Scientist: The target is a metal-sensitive transcriptional regulator from Desulfovibrionaceae.

Target sequence: MKKNASKNSVGDEVRGSSSQHYDPRAGQTQRGGDGAAQDEAPKLDDLQKDVLSRLKRIEGQVRGIQGMVRQGKECEDILIQVKAVSSALKSTTRQVLRRYVRTCHTRAVNAETEEEAAAQLEKTVKILTDFLDK

Starting minibinder: SDDELDEIVELLRGGDIEDALEVAERIVEDDPDSPAARFIRRVLTMVQRGELSESVLEFLWEVMIEDFPDDDEEEREALHRIKEALLDYLASQ

The two are predicted to dock like this:
């Protein structure tokens, strides 16, 4: 088993040192499955679809809060809805982190060396620390 | 083996992180290709070095258990007990 080159074994679209890894297609989007050029959006996995669905609902909730403000609703009523949005964002963040952990786990399992596998775990722990403890 | 995983649990509950890591090293030596064994050793190493918080350990472990489809049921249960013992160990530090 060779080194885990992130181009073809995982659908990671990140480029460069932060977001420039490449522009591959590990699975097609449903919208772009009719043989269009490789400029199509990458195929979304179930966790990405779940995150987008959650964000769409949150967008609607925020618009509802805007309406409450315009109507002069009571502060307590508005804050209850703000709290609901905050909780939904926290839950959505956990799903983003879930996908990140699964991606890093897959790379560690497929790693060619113990050093590479340990590095994947260390990256994962750093990200989780930044988002769960800070 | 399940017996060795249970030994890790008991050592962690006794506060013996160094001894638990020695057992994990033996498990890796006996089954070098086991992803679970390698993961346990790496996590125990990080815990020994003080590099994992309870929240990070809990999240990491739960996601990694969910990514082990159709594994041996006894192994899954043993892995869960190890996670709980690790959380208790961290809380006692």
């Amino acid at each position: 088993m060779k080194k885990n080159a992130s181009k073809n074994s995982v659908g990671d679209e990140v480029r460069g040192s932060s977001s420039q890894h490449y522009d591959p297609r590990a699975g097609q989007t449903q919208r772009g499955g009719d043989g269009a050029a490789q400029d199509e959006a990458p195929k979304l996995d179930d966790l990405q679809k779940d995150v987008l669905s959650r964000l769409k609902r949150i967008e609607g909730q925020v618009r509802g809060i805007q309406g409450m403000v315009r109507q002069g609703k009571e502060c307590e009523d508005i804050l209850i809805q703000v709290k609901a949005v905050s909780s939904a964002l926290k839950s959505t963040t956990r799903q983003v982190l879930r996908r990140y952990v699964r991606t890093c786990h897959t790379r560690a399992v497929n790693a060619e060396t113990e050093e590479e596998a340990a590095a994947q775990l260390e990256k994962t722990v750093k990200i989780l620390t930044d988002f769960l403890d800070k | 083996s399940d017996d060795e995983l249970d030994e890790i649990v008991e050592l962690l509950r006794g506060g013996d992180i160094e001894d638990a890591l020695e057992v994990a090293e033996r498990i890796v030596e006996d089954d070098p290709d086991s992803p679970a064994a390698r993961f346990i050793r790496r996590v125990l190493t990080m815990v020994q070095r003080g590099e994992l918080s309870e929240s990070v350990l809990e999240f990491l472990w739960e996601v990694m258990i969910e990514d082990f489809p159709d594994d041996d049921e006894e192994e899954r249960e043993a892995l869960h007990r190890i996670k709980e013992a690790l959380l208790d160990y961290l809380a006692s530090q």

Colleague: All structures and outcomes here are computed, with each edit's effect inferred from a predicted complex rather than measured.

Scientist: What do R41S and M46L do in the binder's third helix?

Colleague: Together they are predicted to improve binding, so this candidate becomes the template, the design that further edits build on. S41 gives up the salt bridge to target E114, but the binder shifts and its R38 takes over. M46 lay against target L121, E122 and V125, while L46 concentrates on L121. Neither edit can be credited alone.

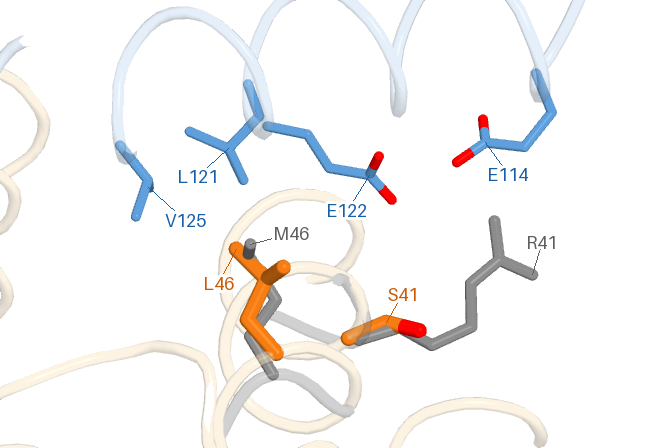
M46L and R41S near target E114, L121, E122 and V125, with old side chains gray, new ones orange and target residues blue. Only one of the repeated predictions is pictured each time, with dashes for its possible hydrogen bonds; the text goes by what most predictions agree on, which may be fewer bonds.

Scientist: And P35E with T45V, in the same helix?

Colleague: That pair is predicted to be helpful and joins the template. Neither old residue had a steady contact, nor does V45. E35 grazes target H105 and V109, and binder F68 now meets target R102. These small changes don't clearly explain the gain.

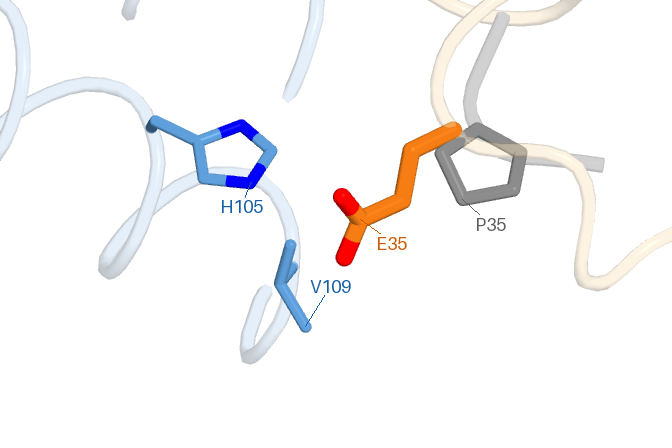
P35E beside target H105 and V109.

Scientist: What about R42I in the third helix and D67P in the fourth?

Colleague: They are predicted to impair binding severely, so the template stays. I42 touches target L121 and T124, but the binder shifts, and both positions 42 and 38 lose their salt bridges to target E114. P67 gives up bridges to target R98 and R102, and proline may also disturb the helix.

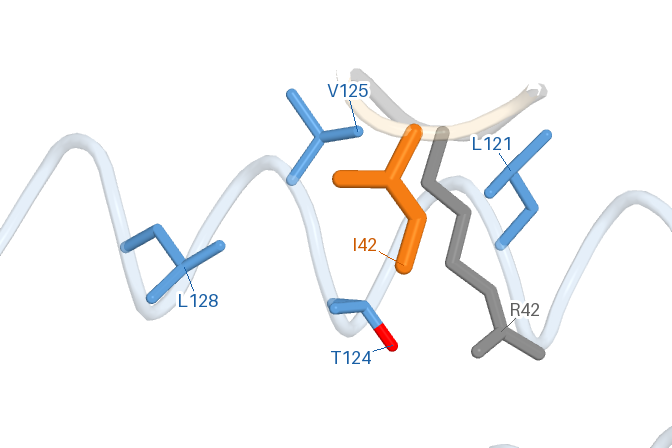
R42I near target L121 and T124, with the old binder laid onto the new pose.

Scientist: Suppose we restore two starting residues with E35P and L46M?

Colleague: The reversal is predicted to be harmful and is dropped. P35 loses the light touch on target V109, while M46 adds target E122 to leucine's contacts with L121 and V125. The contacts offer little explanation, but at least one of E35 and L46 seems worth having.

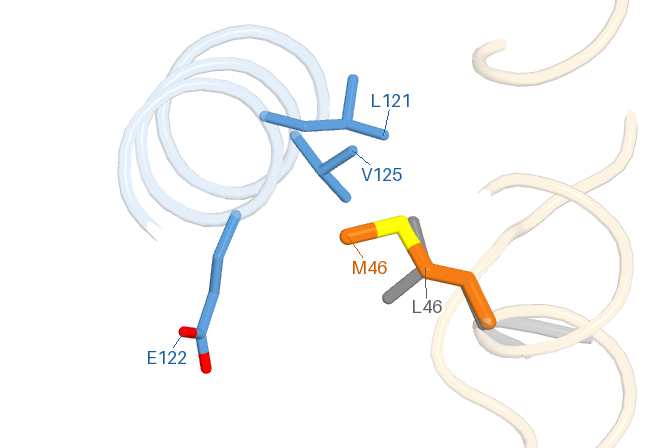
L46M beside target L121, E122 and V125, with the old binder laid onto the new pose.

Scientist: How do R38Q and R42G fare?

Colleague: They are predicted to impair binding, and we keep the template. Both arginines paired with target E114. Q38 has no steady partner and G42 only brushes target L121. A new hydrogen bond from binder E35 to target H105 apparently cannot compensate.

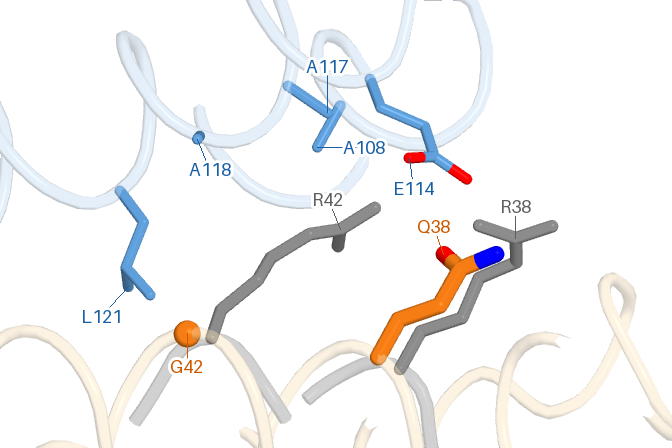
R42G and R38Q near target E114, A117 and L121.

Scientist: What if R42I comes with V63T, in the fourth helix?

Colleague: This candidate is predicted to be very harmful and is set aside. T63 keeps valine's contacts with target R98, V101 and R102, adding a hydrogen bond involving the backbone to R102. The binder again shifts and loses its bridges to target E114. That casts suspicion on R42I, though it isn't isolated.

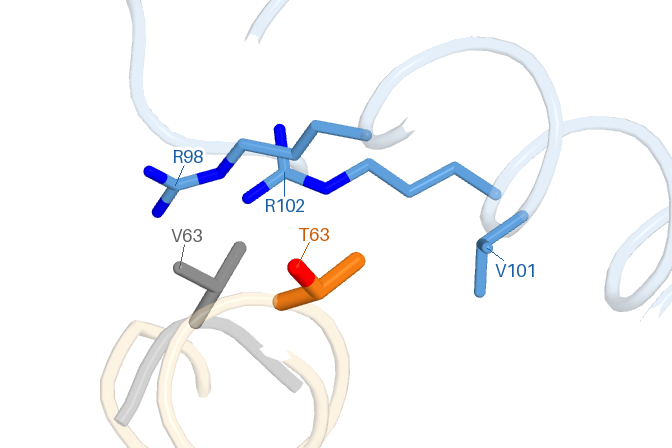
V63T among target R98, V101 and R102, with the old binder laid onto the new pose.

Scientist: And R49Y in the third helix with F59L in the fourth?

Colleague: The pair is predicted to impair binding, so neither is kept. Y49 loses the salt bridge to target E122. F59 nestled among target R94, L97, R98, V101, L128 and L132, and the smaller leucine no longer reaches R94. Binder L60 and M64 also lose target V101, suggesting looser packing, despite new bridges from binder E66 to target R98 and R102.

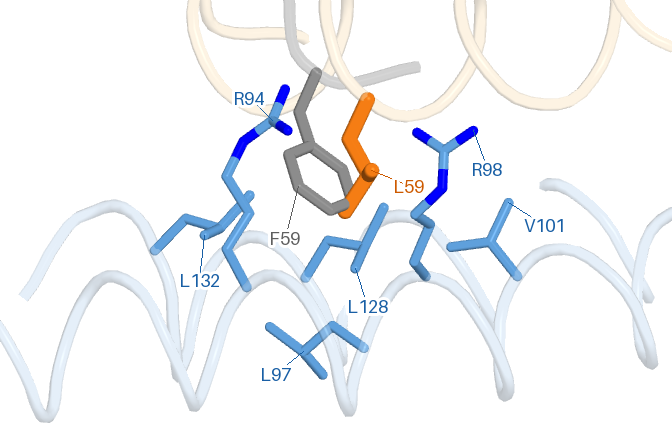
F59L among target R94, L97, R98, V101, L128 and L132.

Scientist: What happens with F59E and L60E?

Colleague: They are predicted to impair binding drastically, and the template stands. L60 sat against target V101, L121 and L128, next to F59's patch. With the glutamates, the binder can't be placed reliably, probably because burying charges against hydrophobic side chains is costly.

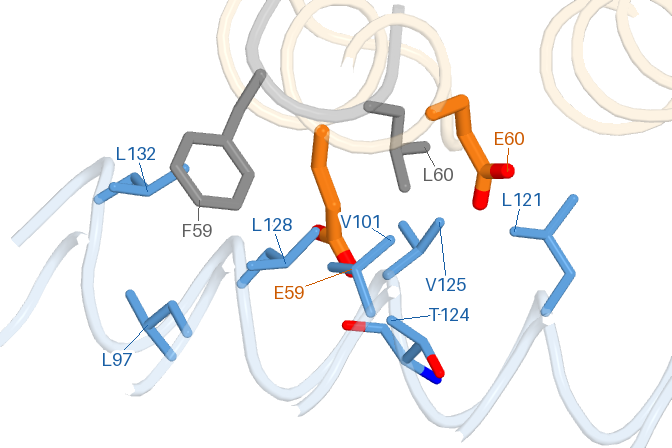
F59E and L60E laid onto the earlier pose, near target L97, V101, L121 and L128.

Scientist: What does R42A do alone?

Colleague: It is predicted to be very harmful and is discarded. Alanine still touches target L121 but cannot pair with E114. This isolates position 42, suggesting that its long, polar side chain matters in this template.

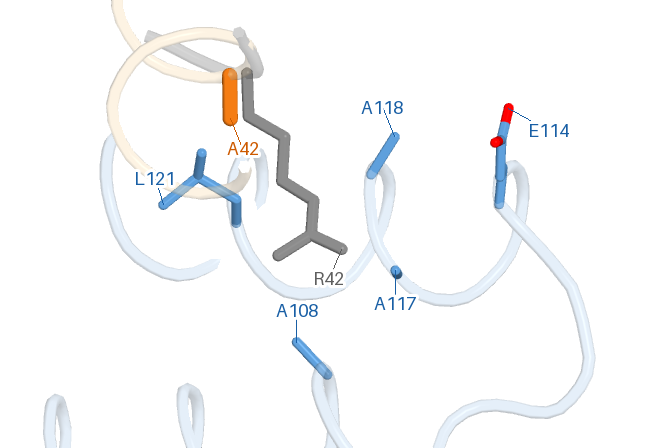
R42A near target E114, A117 and L121.

Scientist: And R26Q, in the second helix?

Colleague: That one is predicted to be harmless but brings no gain, so R26 stays. Neither side chain makes steady contact with the target.

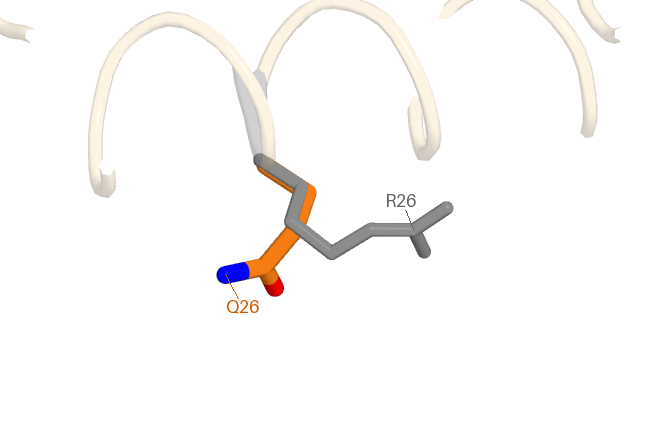
R26Q with the old binder laid onto the new pose and no target residue close enough to draw.

Scientist: What about M64V and D67Q in the fourth helix?

Colleague: They are predicted to improve binding, giving us a new template. V64 keeps target H105 but lets go of V101. Q67 trades salt bridges to target R98 and R102 for packing against R102 and H105. Binder E66 picks up R98, while binder E62 loses its bridges to R94 and R98. Perhaps fit matters more than charge here, though the edits aren't separated.

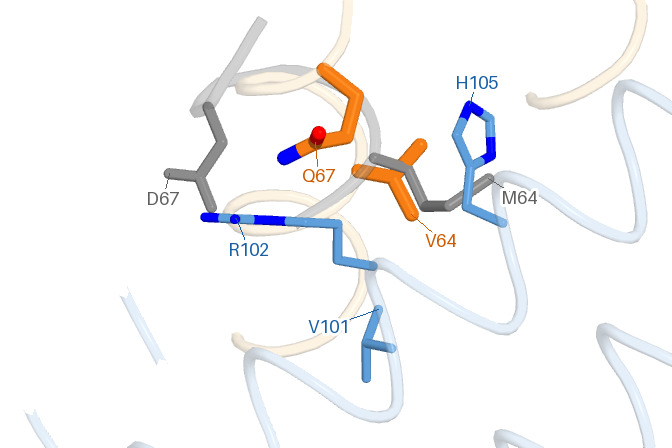
D67Q and M64V near target V101, R102 and H105, with the old binder laid onto the new pose.

Scientist: How does the template take R42Q with V43T?

Colleague: They are predicted to leave binding about the same and aren't adopted. T43 skims target L121 as valine did. Q42 loses target E114 and L121 and rests against A117. So that salt bridge is dispensable here. Glutamine may be long and polar enough to substitute, but the template has also changed since the alanine edit.

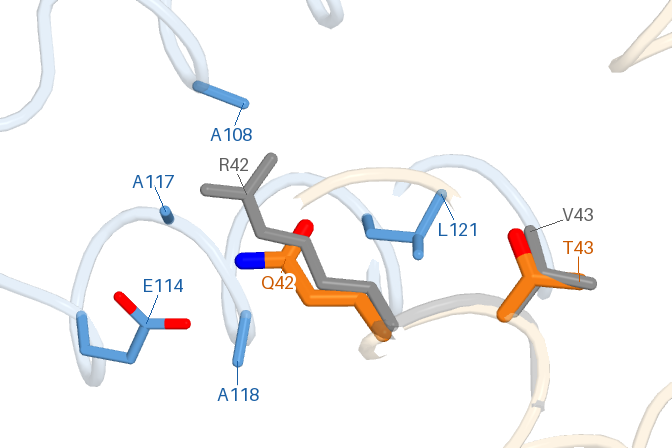
R42Q and V43T near target E114, A117 and L121.

Scientist: And L52M, in the loop between the third and fourth helices?

Colleague: It is predicted to be neutral, so leucine remains. Both residues lie against target V125, and either hydrophobic side chain seems adequate.

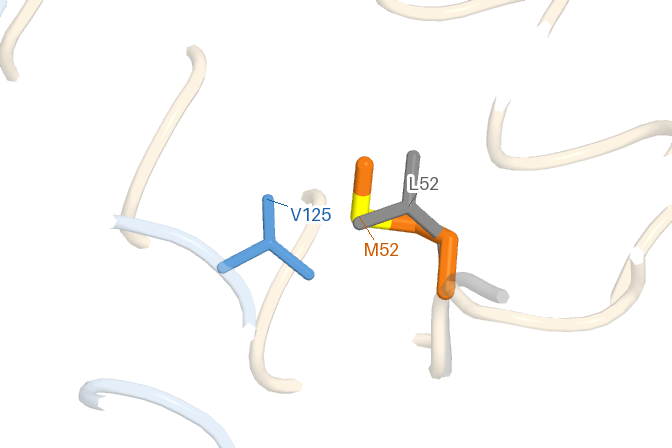
L52M beside target V125.

Scientist: What does E66Q do in the fourth helix?

Colleague: Little change in binding is predicted, and we keep E66. Glutamine loses the salt bridge to target R98, but binder E62 forms one instead, which may offset the loss.

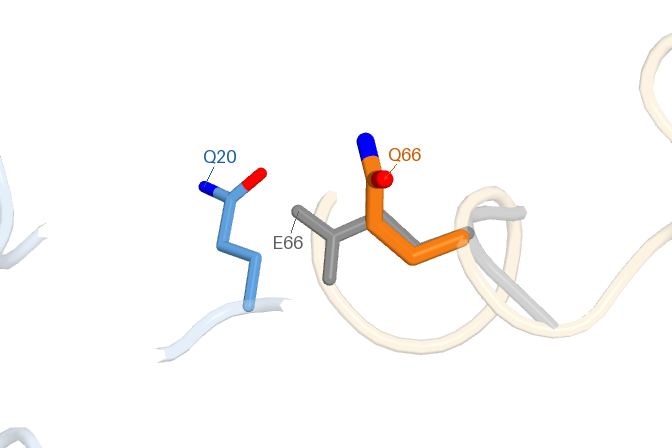
E66Q near target Q20, with the old binder laid onto the new pose.

Scientist: And E35Q, back in the third helix?

Colleague: It is predicted to be harmless, without earning a place in the template. Glutamine leans on target V109 just as glutamate does, so the negative charge appears unnecessary.

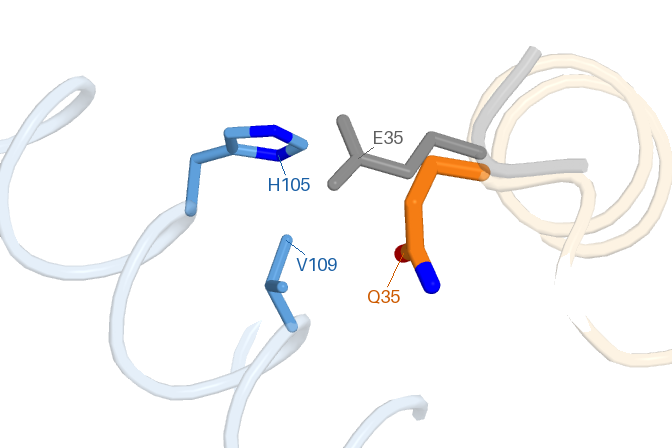
E35Q beside target H105 and V109.

Scientist: What about S53R, in the loop?

Colleague: This edit is predicted to be helpful and is carried forward. The contacts don't explain why. Binder S53 and S55 lose their hydrogen bonds to target D133, binder V56 loses target T129, and R53 sits near the like charge of target K134.

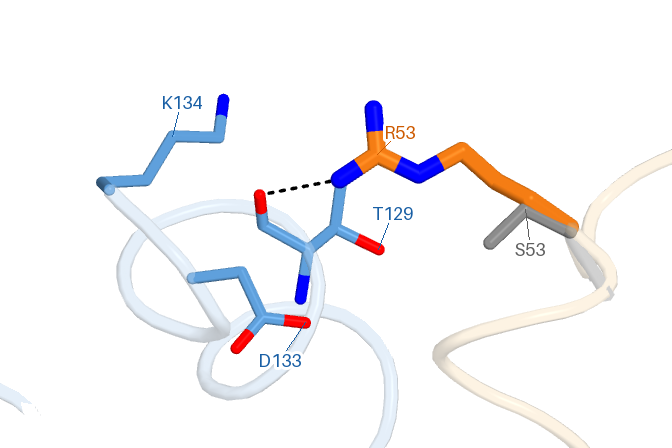
S53R near target T129, D133 and K134.

Scientist: How do F39L in the third helix and F59M in the fourth fare?

Colleague: They are predicted to impair binding, so both are dropped. L39 loses a faint contact with target L121. M59 keeps most of phenylalanine's neighbors but misses target V101, and binder L60 loses target L128. The aromatic ring may fill this patch better, although F39L could contribute.

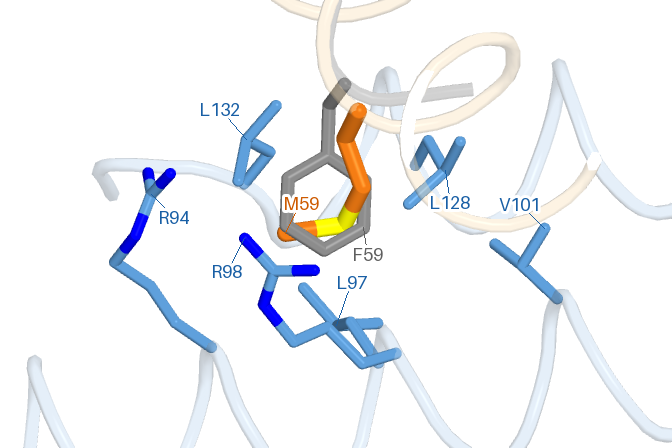
F59M among target R94, L97, R98, V101, L128 and L132.

Scientist: And F59D with V64N?

Colleague: That candidate is predicted to be severely harmful, leaving the template unchanged. The side chains that covered the hydrophobic patch and target H105 both turn polar, and no dependable binding arrangement emerges. As with glutamate, a charge at 59 is a likely cause, though it isn't isolated.

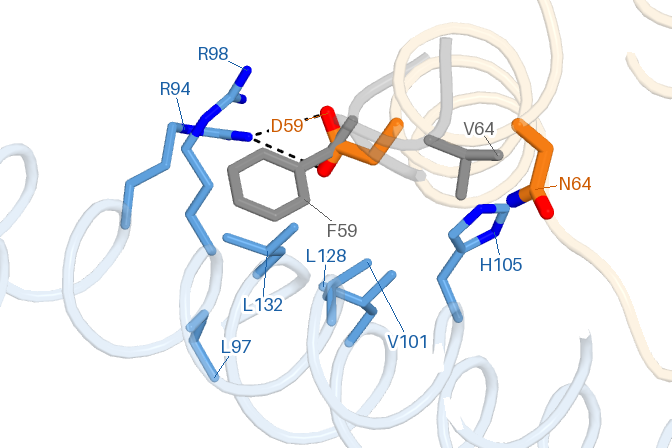
F59D and V64N near target L97, V101, H105, L128 and L132.

Scientist: Which design is best overall, then?

Colleague: The template carrying P35E, R41S, T45V, M46L, S53R, M64V and D67Q. It is predicted to bind far better than the start, with a confidently modelled interface.

Final sequence: SDDELDEIVELLRGGDIEDALEVAERIVEDDPDSEAARFISRVLVLVQRGELRESVLEFLWEVVIEQFPDDDEEEREALHRIKEALLDYLASQ

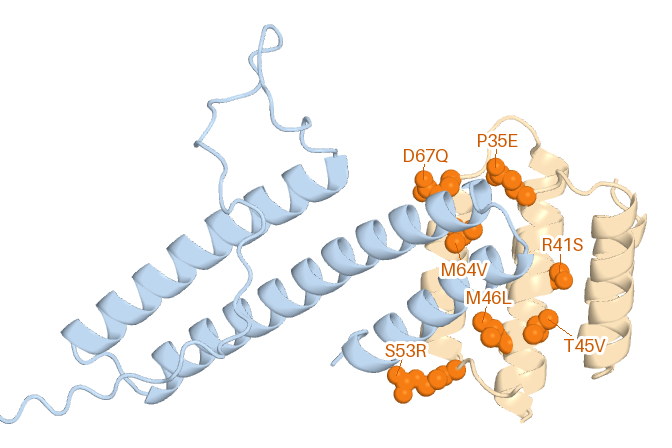
The whole final complex, with the target pale blue, the binder pale orange and side chains that differ from the start as orange spheres.

Scientist: What does this target want from a binder?

Colleague: The predictions favor a hydrophobic center, with binder F59, L60, V56 and V63 covering target L97, V101, L121, L128 and L132, flanked by L46 and L52. Phenylalanine looks best at 59, although every replacement came with another edit.

Around that center, they favor binder R38 and R42 facing target E114, R49 facing E122, and V64 with Q67 beside H105. Glutamine is tolerated at 35, at 66 and, alongside V43T, at 42. Arginine is preferred to serine at 53, for unclear reasons. They argue against acidic residues at 59 and 60, against alanine at 42 and probably glycine or isoleucine there, and tentatively against proline at 67.